# Substitutions in a nanobody against FliW

Our target was the flagellar assembly factor FliW from Paenibacillus: MNRSEIISFSKGLPGFEELKQYVLEEHNEVFSYLKSTEREEVSFVVVDPFPFFPEYEFQASEEALEEIEFVDGENLEIKCIVTLHSNVQKTTANLLAPLIINANKKQGKQIVLHDNGYTAKHLLWPNVIHTEGGDR

We started from this nanobody, numbered sequentially along its chain: EVQLVESGGGLVQPGGSLRLSCVGSGRTDDIAMMGWYRQAPGQEPEFLARIIGNGSTSYADSVKGRFTISRDLAKSTVYLQMDYLKPEDTAVYYCNAFLLLTMTDAWGQGTQVTVSS

This is the structural model for those sequences.
């Protein structure tokens, strides 16, 4: 059931610019690993943001789309890096800096959004605890 | 550690309905999402439905409109309501819980659903 694809990030990821090639290993339809093929200890948990944040949206610049060779009619996948916490309710996703992935060309880029109100630390479960007793 | 126990399977006529239950026990507060899968003999397992911690749901196209996932947080229980059942829905149905901190899954033992005249 698990999809696994090699994705090239021609400019790497911020903080890991020298690492250009990653395996995107789907664990389930929502969470995946993004693992460097060049340095085994470098990996990230990434999430499909839309089940958690249905209103999440943005425009990638033409420069970013050209870097991943995107053309109209191709599929653009969005993933966000997850920061795990020992209390799973405090786990966050980086909505400010999504990964955009051209699934047809196997090219990806981490972009930084502007003026969208997103942060690097959006809780995946922002209202679960508060709604149990919080409306009073 | 999370343990899952499914129930509610059985024999049903085409067009009928069944409701599956999955009761979780153990460290259920570590569960990030729960879902249902099925497997017919000789086939690959098929994703059916998922509910994540915020209550959002998603479904495979093959069951959308016929199956409904829901939960009862007080009972640590997830349900799959299956309506308009067809012979091709015959399979063993498995409950799954995903544990995000370890990126691992817990699985139930499965419950048989048979749709036949």
């Amino acid at each position: 059931m698990n999809r696994s694809e090699i994705i090239s990030f021609s400019k790497g990821l911020p903080g890991f610019e020298e690492l250009k090639q990653y395996v995107l290993e789907e664990h389930n339809e929502v969470f995946s690993y993004l693992k460097s093929t060049e340095r085994e200890e470098v990996s990230f948990v990434v999430v499909d943001p839309f089940p958690f944040f249905p209103e999440y949206e943005f425009q990638a610049s033409e420069e970013a789309l050209e870097e991943i060779e995107f053309v109209d009619g191709e599929n653009l996948e969005i993933k966000c890096i997850v920061t795990l916490h020992s209390n799973v309710q405090k786990t966050t996703a980086n909505l400010l800096a999504p990964l955009i992935i051209n699934a047809n060309k196997k090219q990806g880029k981490q972009i930084v959004l502007h003026d969208n109100g997103y942060t690097a630390k959006h809780l995946l479960w922002p209202n679960v605890i508060h709604t149990e007793g919080g409306d009073r | 550690e999370v343990q899952l126990v499914e129930s509610g399977g059985g024999l049903v006529q085409p067009g009928g309905s069944l409701r599956l239950s999955c009761v979780g026990s153990g460290r259920t507060d570590d569960i990030a999402m729960m879902g249902w899968y099925r497997q017919a003999p000789g086939q690959e397992p098929e994703f059916l439905a998922r509910i994540i911690g915020n209550g959002s749901t998603s479904y495979a196209d093959s069951v959308k409109g016929r199956f409904t996932i829901s939960r009862d947080l007080a009972k640590s229980t997830v349900y799959l309501q299956m309506d308009y059942l067809k012979p091709e829905d015959t399979a063993v149905y498995y409950c799954n819980a995903f544990l995000l901190l370890t990126m691992t899954d817990a699985w139930g033992q499965g419950t048989q659903v048979t749709v036949s005249s």

Every structure and binding outcome here was predicted by computation, and none was measured.

## F98W and L100W

When F98W and L100W were introduced, the predicted complex was far weaker than that of the starting design, our template. In the binder's CDR3, Phe98 had rested against target His27 and Phe31, and Leu100 against target Phe31, Leu84, Val88 and Trp125. With two tryptophans, the binder could not be placed reliably. Perhaps the larger rings did not fit, though we could not blame either one alone.

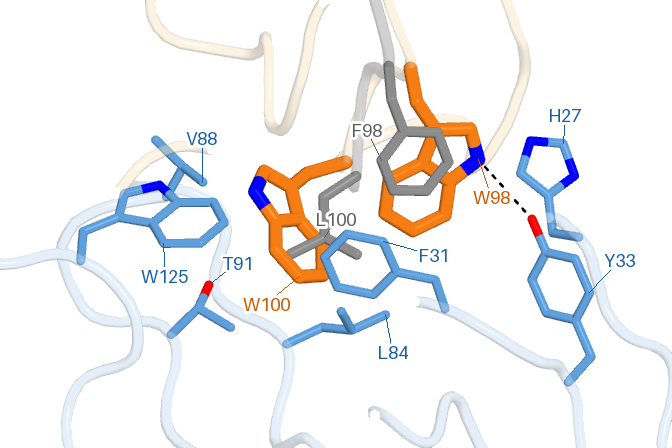
F98W and L100W near target His27, Phe31, Leu84 and Trp125, with old side chains in gray, new ones in orange and target residues in blue. Throughout, dashed lines are the polar contacts of just the one model drawn; the text follows the consensus of the predictions, so the two can differ.

## R50K and I52T

Where R50K and I52T were made in CDR2, predicted affinity slipped below the template's. Lysine preserved Arg50's salt bridge to target Glu29 and its contact with Val30. Binder Ile52 had touched target Pro51 and Phe52, whereas threonine reached only Phe52. A smaller, polar side chain may have suited that hydrophobic patch less well.

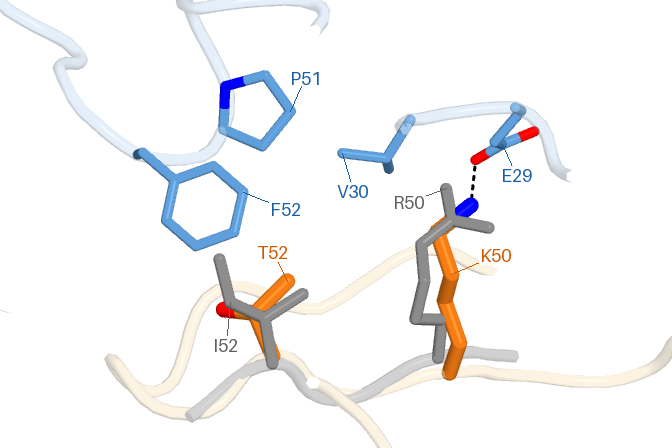
R50K and I52T beside target Glu29, Val30, Pro51 and Phe52.

## A32V and G53L

When we set A32V and G53L against the template, the predicted advantage went to the new design. In CDR1, valine kept Ala32's contact with target Trp125 and also reached Val88. In CDR2, Gly53 had only grazed that tryptophan, while leucine settled against it. Burying more hydrophobic surface plausibly helped, even though binder Ile52 lost touch with target Pro51. This design became the template.

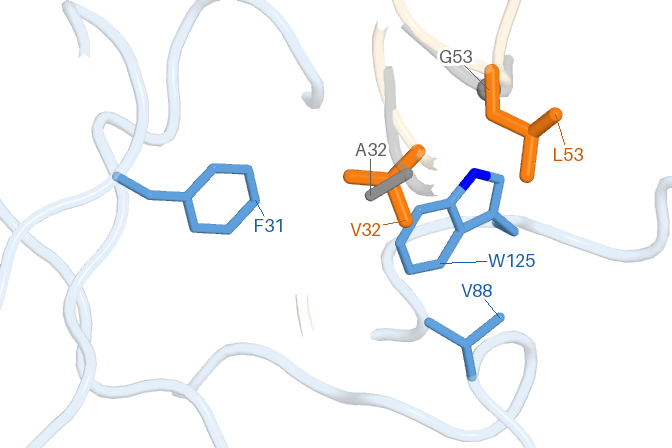
A32V and G53L with target Phe31, Val88 and Trp125.

## T104S

Carrying T104S, the nanobody was predicted to bind about as well as the template. Threonine and serine both merely brushed target His27, so the methyl group at this CDR3 position apparently mattered little. The template kept Thr104.

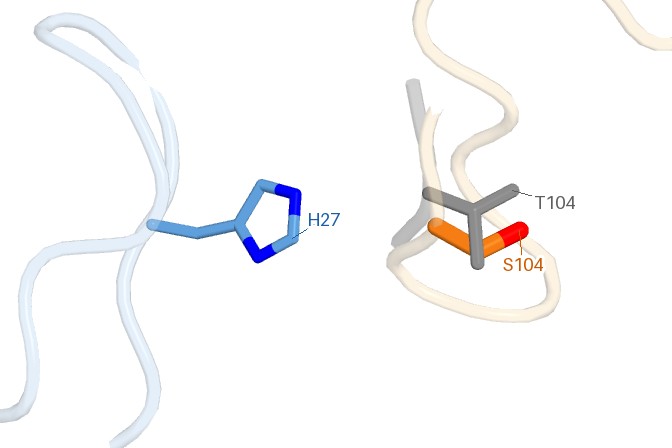
T104S next to target His27.

## V32Y and L101N

With V32Y and L101N, the binder was expected to attach far less firmly than the template. Its Val32 had contacted target Val88 and Trp125, and Leu101 in CDR3 had lain along target Leu84, Ser86 and Val88. No dependable arrangement emerged for the new design. Crowding by tyrosine and the loss of leucine's nonpolar surface were both possible causes.

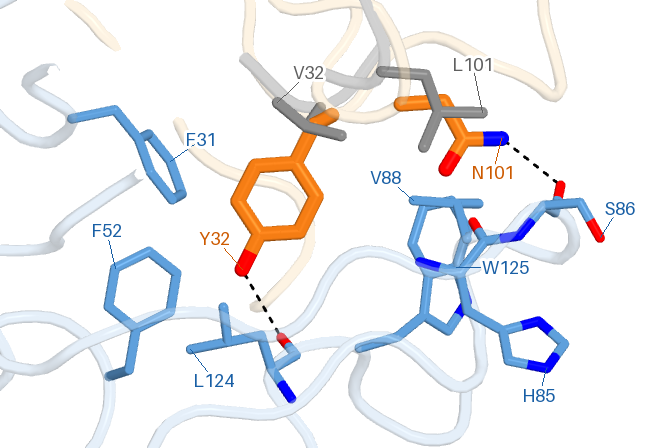
V32Y and L101N among target Phe31, Ser86, Val88 and Trp125.

## M103A and D105L

Against FliW, M103A and D105L made for a far worse predicted binder than the template. In CDR3, Met103 had nestled among target His27, Phe31, Ser32, Tyr33 and Val45, with a backbone hydrogen bond to His27. Binder Asp105 had hydrogen-bonded to that same histidine. The new complex was too uncertain to read, but alanine lacks methionine's reach and a leucine side chain cannot hydrogen-bond, so either substitution could have hurt.

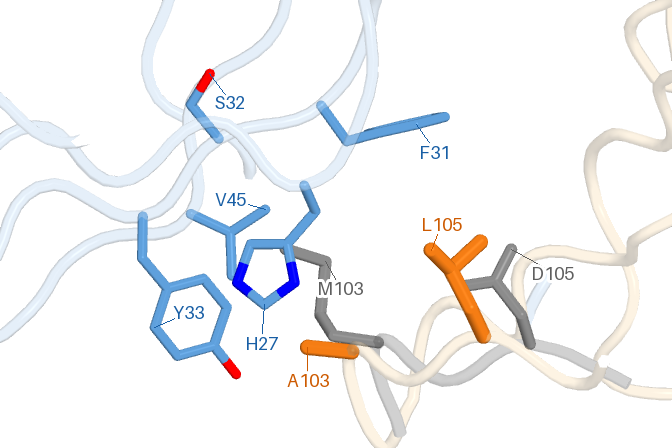
M103A and D105L with target His27, Phe31, Ser32, Tyr33 and Val45.

## I52A and L101T

Once I52A and L101T were introduced, the modelled complex was much weaker than the template's. Binder Ile52 had leaned on target Val30 and Phe52, while alanine only skimmed Trp125. Binder Leu101 had covered target Leu84, Ser86 and Val88, while threonine scarcely reached Leu84, His85 and Val88. Binder Leu100 gained target Thr91, but that apparently could not offset the thinner packing in both loops.

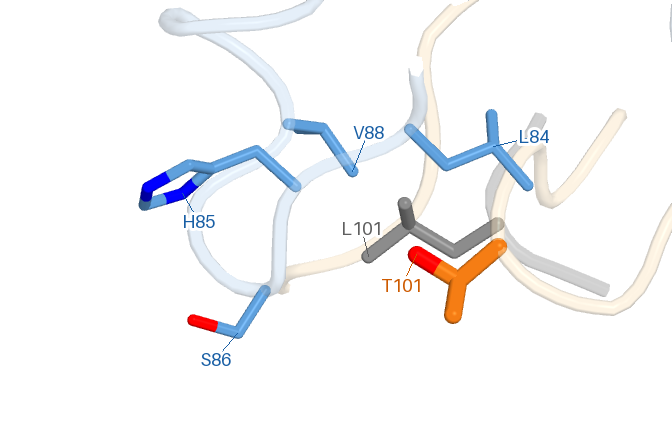
L101T beside target Leu84, His85, Ser86 and Val88.

## V32M and I52V

Where V32M and I52V were made, computed affinity fell far below the template's. At binder position 32, methionine traded target Val88 and Trp125 for Phe31 and Phe52. At position 52, valine kept target Phe52 but lost Val30. Both substitutions were hydrophobic, which suggested that length and shape mattered as well as greasiness.

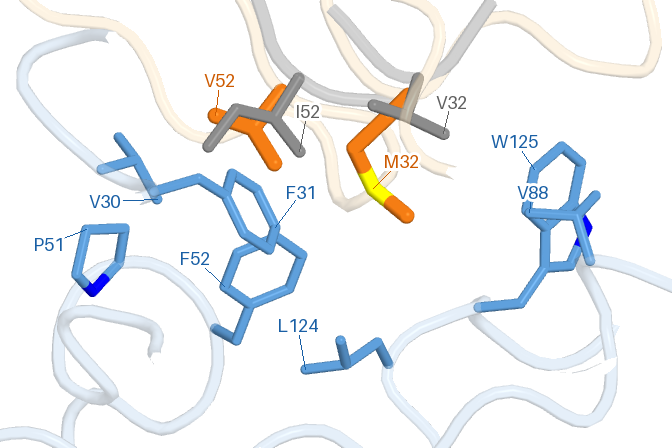
V32M and I52V among target Val30, Phe31, Phe52, Val88 and Trp125.

## L53M and L100N

Between the template and a design with L53M and L100N, the predictions strongly favored the template. Both binder leucines had touched target Trp125, and Leu100 had also met Phe31, Leu84 and Val88. The design gave no trustworthy binding geometry. Putting a polar amide into those nonpolar surroundings was a likely cost, though the methionine may have contributed.

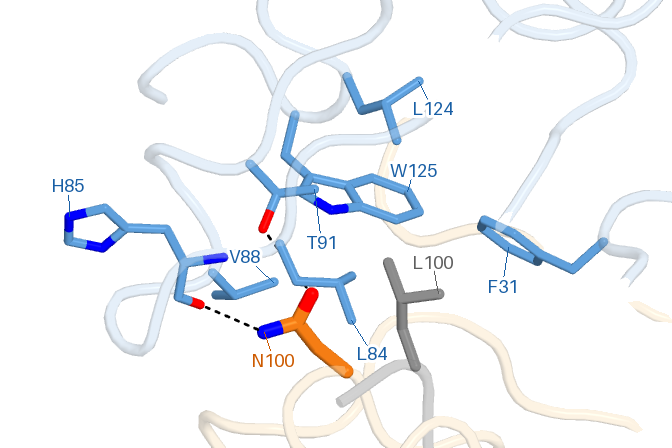
L100N with target Phe31, Leu84, Val88 and Trp125.

## L53F and L100V

Carrying L53F and L100V, the nanobody was predicted to be a much weaker binder than the template. Its Phe53 kept target Trp125 and added Pro126, and its Val32 picked up target Phe31. However, binder Val100 held only target Phe31 and Leu84, giving up Val88 and Trp125. Valine may have been too short, and the added contacts did not rescue the design.

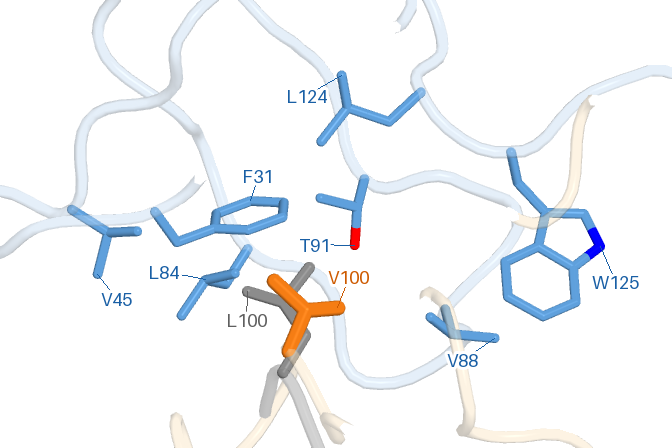
L100V near target Phe31, Leu84, Val88 and Trp125.

## L100I and M103N

With L100I and M103N, the binder was expected to hold on far less firmly than the template. Like valine, Ile100 retained only target Phe31 and Leu84, hinting that branching near the backbone fitted poorly. Binder Asn103 hydrogen-bonded to target His27 and Tyr33, but of methionine's broad packing only Tyr33 remained. New contacts from binder Val32, Leu53 and Asn54 to target Phe31, Val128 and Trp125, respectively, evidently did not compensate.

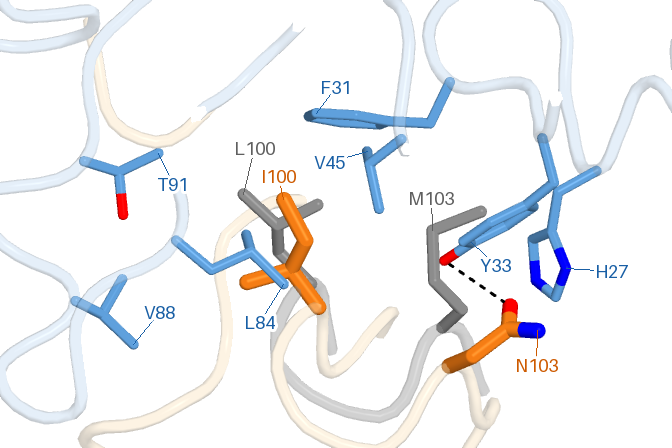
L100I and M103N among target His27, Phe31, Tyr33, Leu84 and Val88.

## L100D and D105Y

L100D and D105Y made for a far worse binder than the template in the predictions. Binder Leu100 had occupied the hydrophobic patch around target Phe31 and Leu84, and Asp105 had hydrogen-bonded to target His27. No credible docked structure emerged afterward. Burying a charge is generally costly, and tyrosine may have been too bulky to stand in for aspartate.

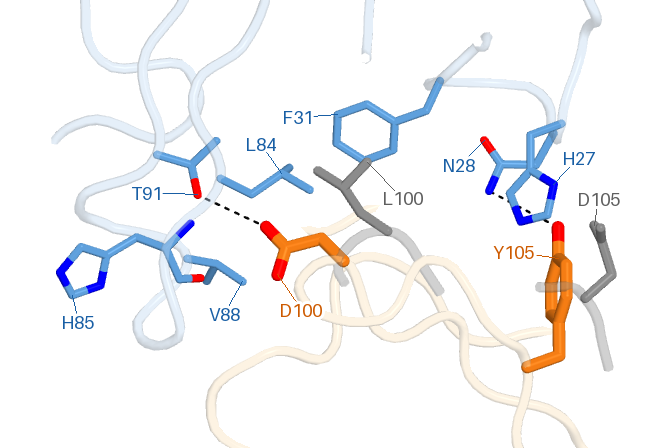
L100D and D105Y with target His27, Phe31, Leu84 and Val88.

## S58K

When S58K was introduced, the predicted complex was tighter than the template's. Ser58 in CDR2 had hardly reached target Glu29, whereas the longer, positively charged lysine formed a salt bridge with it. Because this substitution came alone, we could credit it directly, with charge pairing the likely reason. Lys58 joined the template.

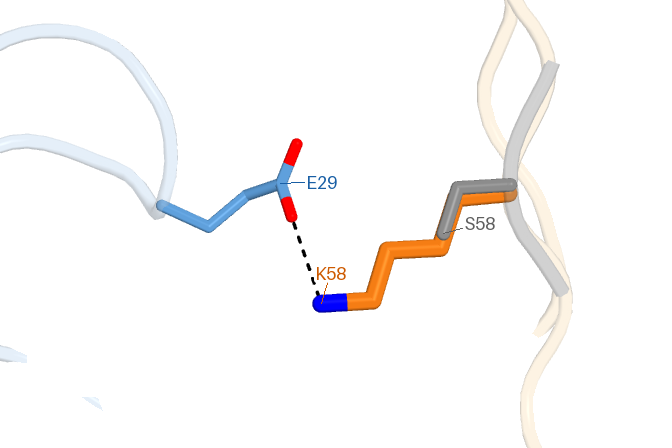
S58K next to target Glu29.

## D29S and S56N

Where D29S and S56N were made, predicted affinity climbed above that of the updated template. In CDR1, Asp29 had only brushed target Val88, while serine lay against target Arg136. In CDR2, asparagine turned Ser56's glancing touch on target Pro51 into steady packing. Either closer fit might have explained the gain, and both substitutions were carried forward.

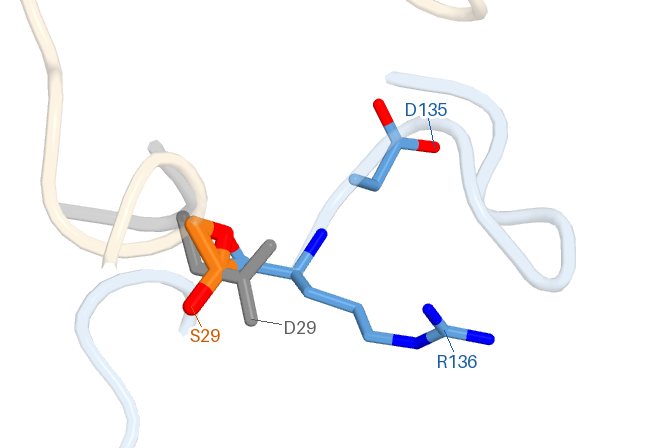
D29S beside target Asp135 and Arg136.

## I52Y and K58N

Comparing I52Y and K58N with the template gave the template a large predicted advantage. Binder Ile52 had contacted target Phe52, and tyrosine added Val30 and Pro51, but binder Asn58 lost the salt bridge to target Glu29. The binder's Asn54 and Asn56 also let go of target Pro51, and its Met33 of target Asn28, although Asn54 gained target Trp125 and Leu100 gained target Thr91. Both the missing charge and a loop disturbed by the ring could have mattered.

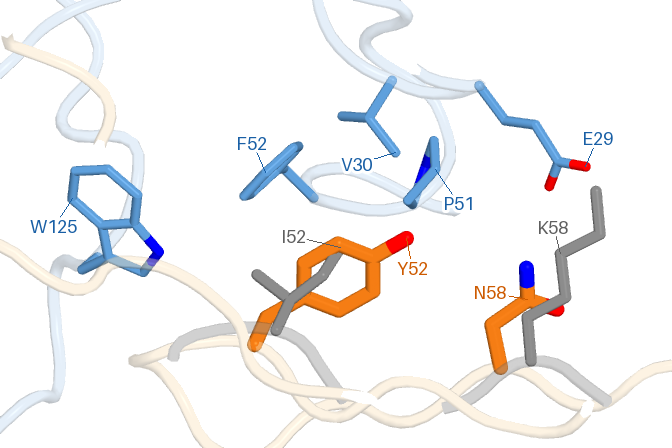
I52Y and K58N with target Glu29, Val30, Pro51 and Phe52.

## V32Q and D105N

Carrying V32Q and D105N, the nanobody was modelled as a much weaker binder than the template, and it shifted on the target. Its Gln32 kept target Trp125, left Val88, met Phe31 and Phe52, and hydrogen-bonded to the Leu124 backbone. Binder Asn105 lost aspartate's hydrogen bond to target His27. Despite some gains elsewhere, binder Phe98, Leu100 and Leu101 lost target His27, Val88 and Ser86, respectively, suggesting a less well seated CDR3.

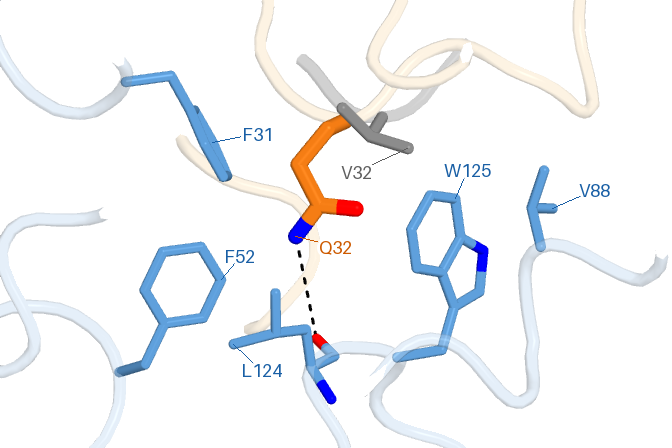
V32Q among target Phe31, Phe52, Val88, Leu124 and Trp125.

## T28V and N54D

With T28V and N54D, the binder was expected to attach less firmly than the template. Position 28 in CDR1 made no lasting target contact either way. In CDR2, Asn54 had hydrogen-bonded to the backbone of target Pro51, whereas aspartate sat against Trp125. Binder Asn56 took over that bond in place of its own packing, and binder Met33 lost target Val30. This rearrangement may have been the cost.

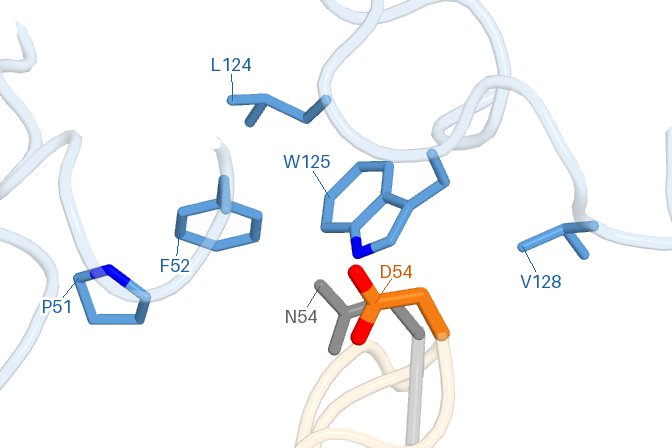
N54D near target Pro51, Phe52 and Trp125.

## N54S

Against FliW, N54S made for a worse predicted binder than the template. Serine preserved the hydrogen bond to the backbone of target Pro51, so that bond alone did not explain the preference for asparagine. Binder Ile52 gained target Pro51 and binder Met33 again lost target Val30, but the contacts left the cause unclear.

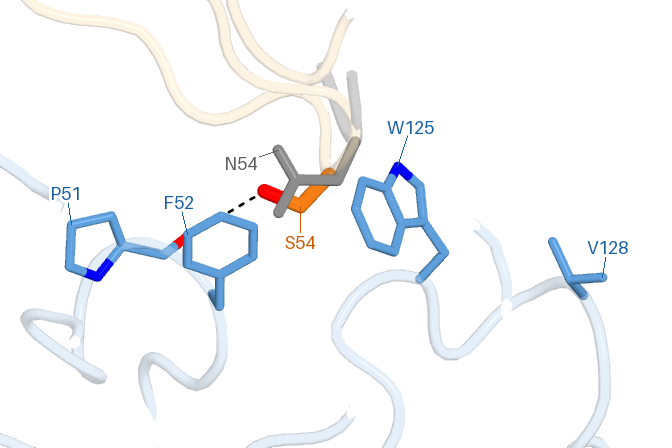
N54S with target Pro51, Phe52, Trp125 and Val128.

## A32V, G53L, S58K, D29S and S56N together

The best design overall carried these five substitutions. Its interface was modelled with confidence, and it was predicted to bind far better than the starting nanobody.

Here was its sequence: EVQLVESGGGLVQPGGSLRLSCVGSGRTSDIVMMGWYRQAPGQEPEFLARIILNGNTKYADSVKGRFTISRDLAKSTVYLQMDYLKPEDTAVYYCNAFLLLTMTDAWGQGTQVTVSS

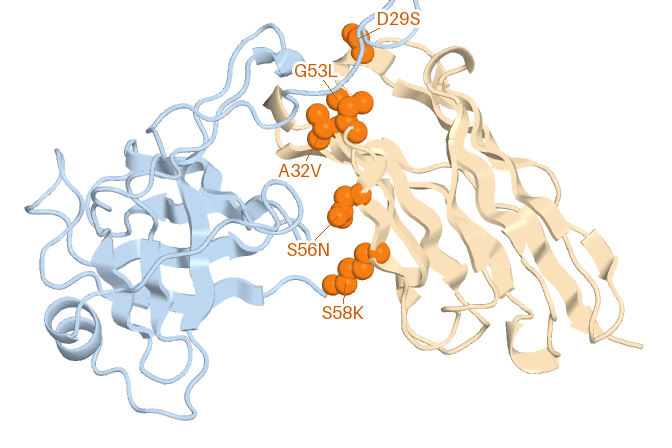
The whole final complex, with FliW in pale blue, the binder in pale orange and the side chains changed by D29S, A32V, G53L, S56N and S58K as orange spheres.

So what did FliW want from a binder? The predictions favored a hydrophobic CDR3, with Phe98 and Met103 around target His27 and Phe31, Leu100 and Leu101 around target Leu84 and Val88, and Asp105 adding a hydrogen bond to target His27. They also favored moderately sized aliphatic residues in the other loops: Val32 and Leu53 on target Trp125, Ile52 on target Phe52, and Met33 on target Asn28 and Val30.

Among the binder's polar residues, they favored positive charges at Arg50 and Lys58 facing target Glu29, asparagines at 54 and 56 beside target Pro51, and a small, neutral Ser29 near target Arg136.

They disfavored designs that replaced binder Ile52, Asn54, Leu100 or Asp105, shortened Leu101 or Met103, or put a long or bulky side chain at position 32. Most of those substitutions came in pairs, so individual blame remained uncertain. Overall, the predictions favored preserving the CDR3 contacts and improving the fit where CDR1 and CDR2 only just reached the target.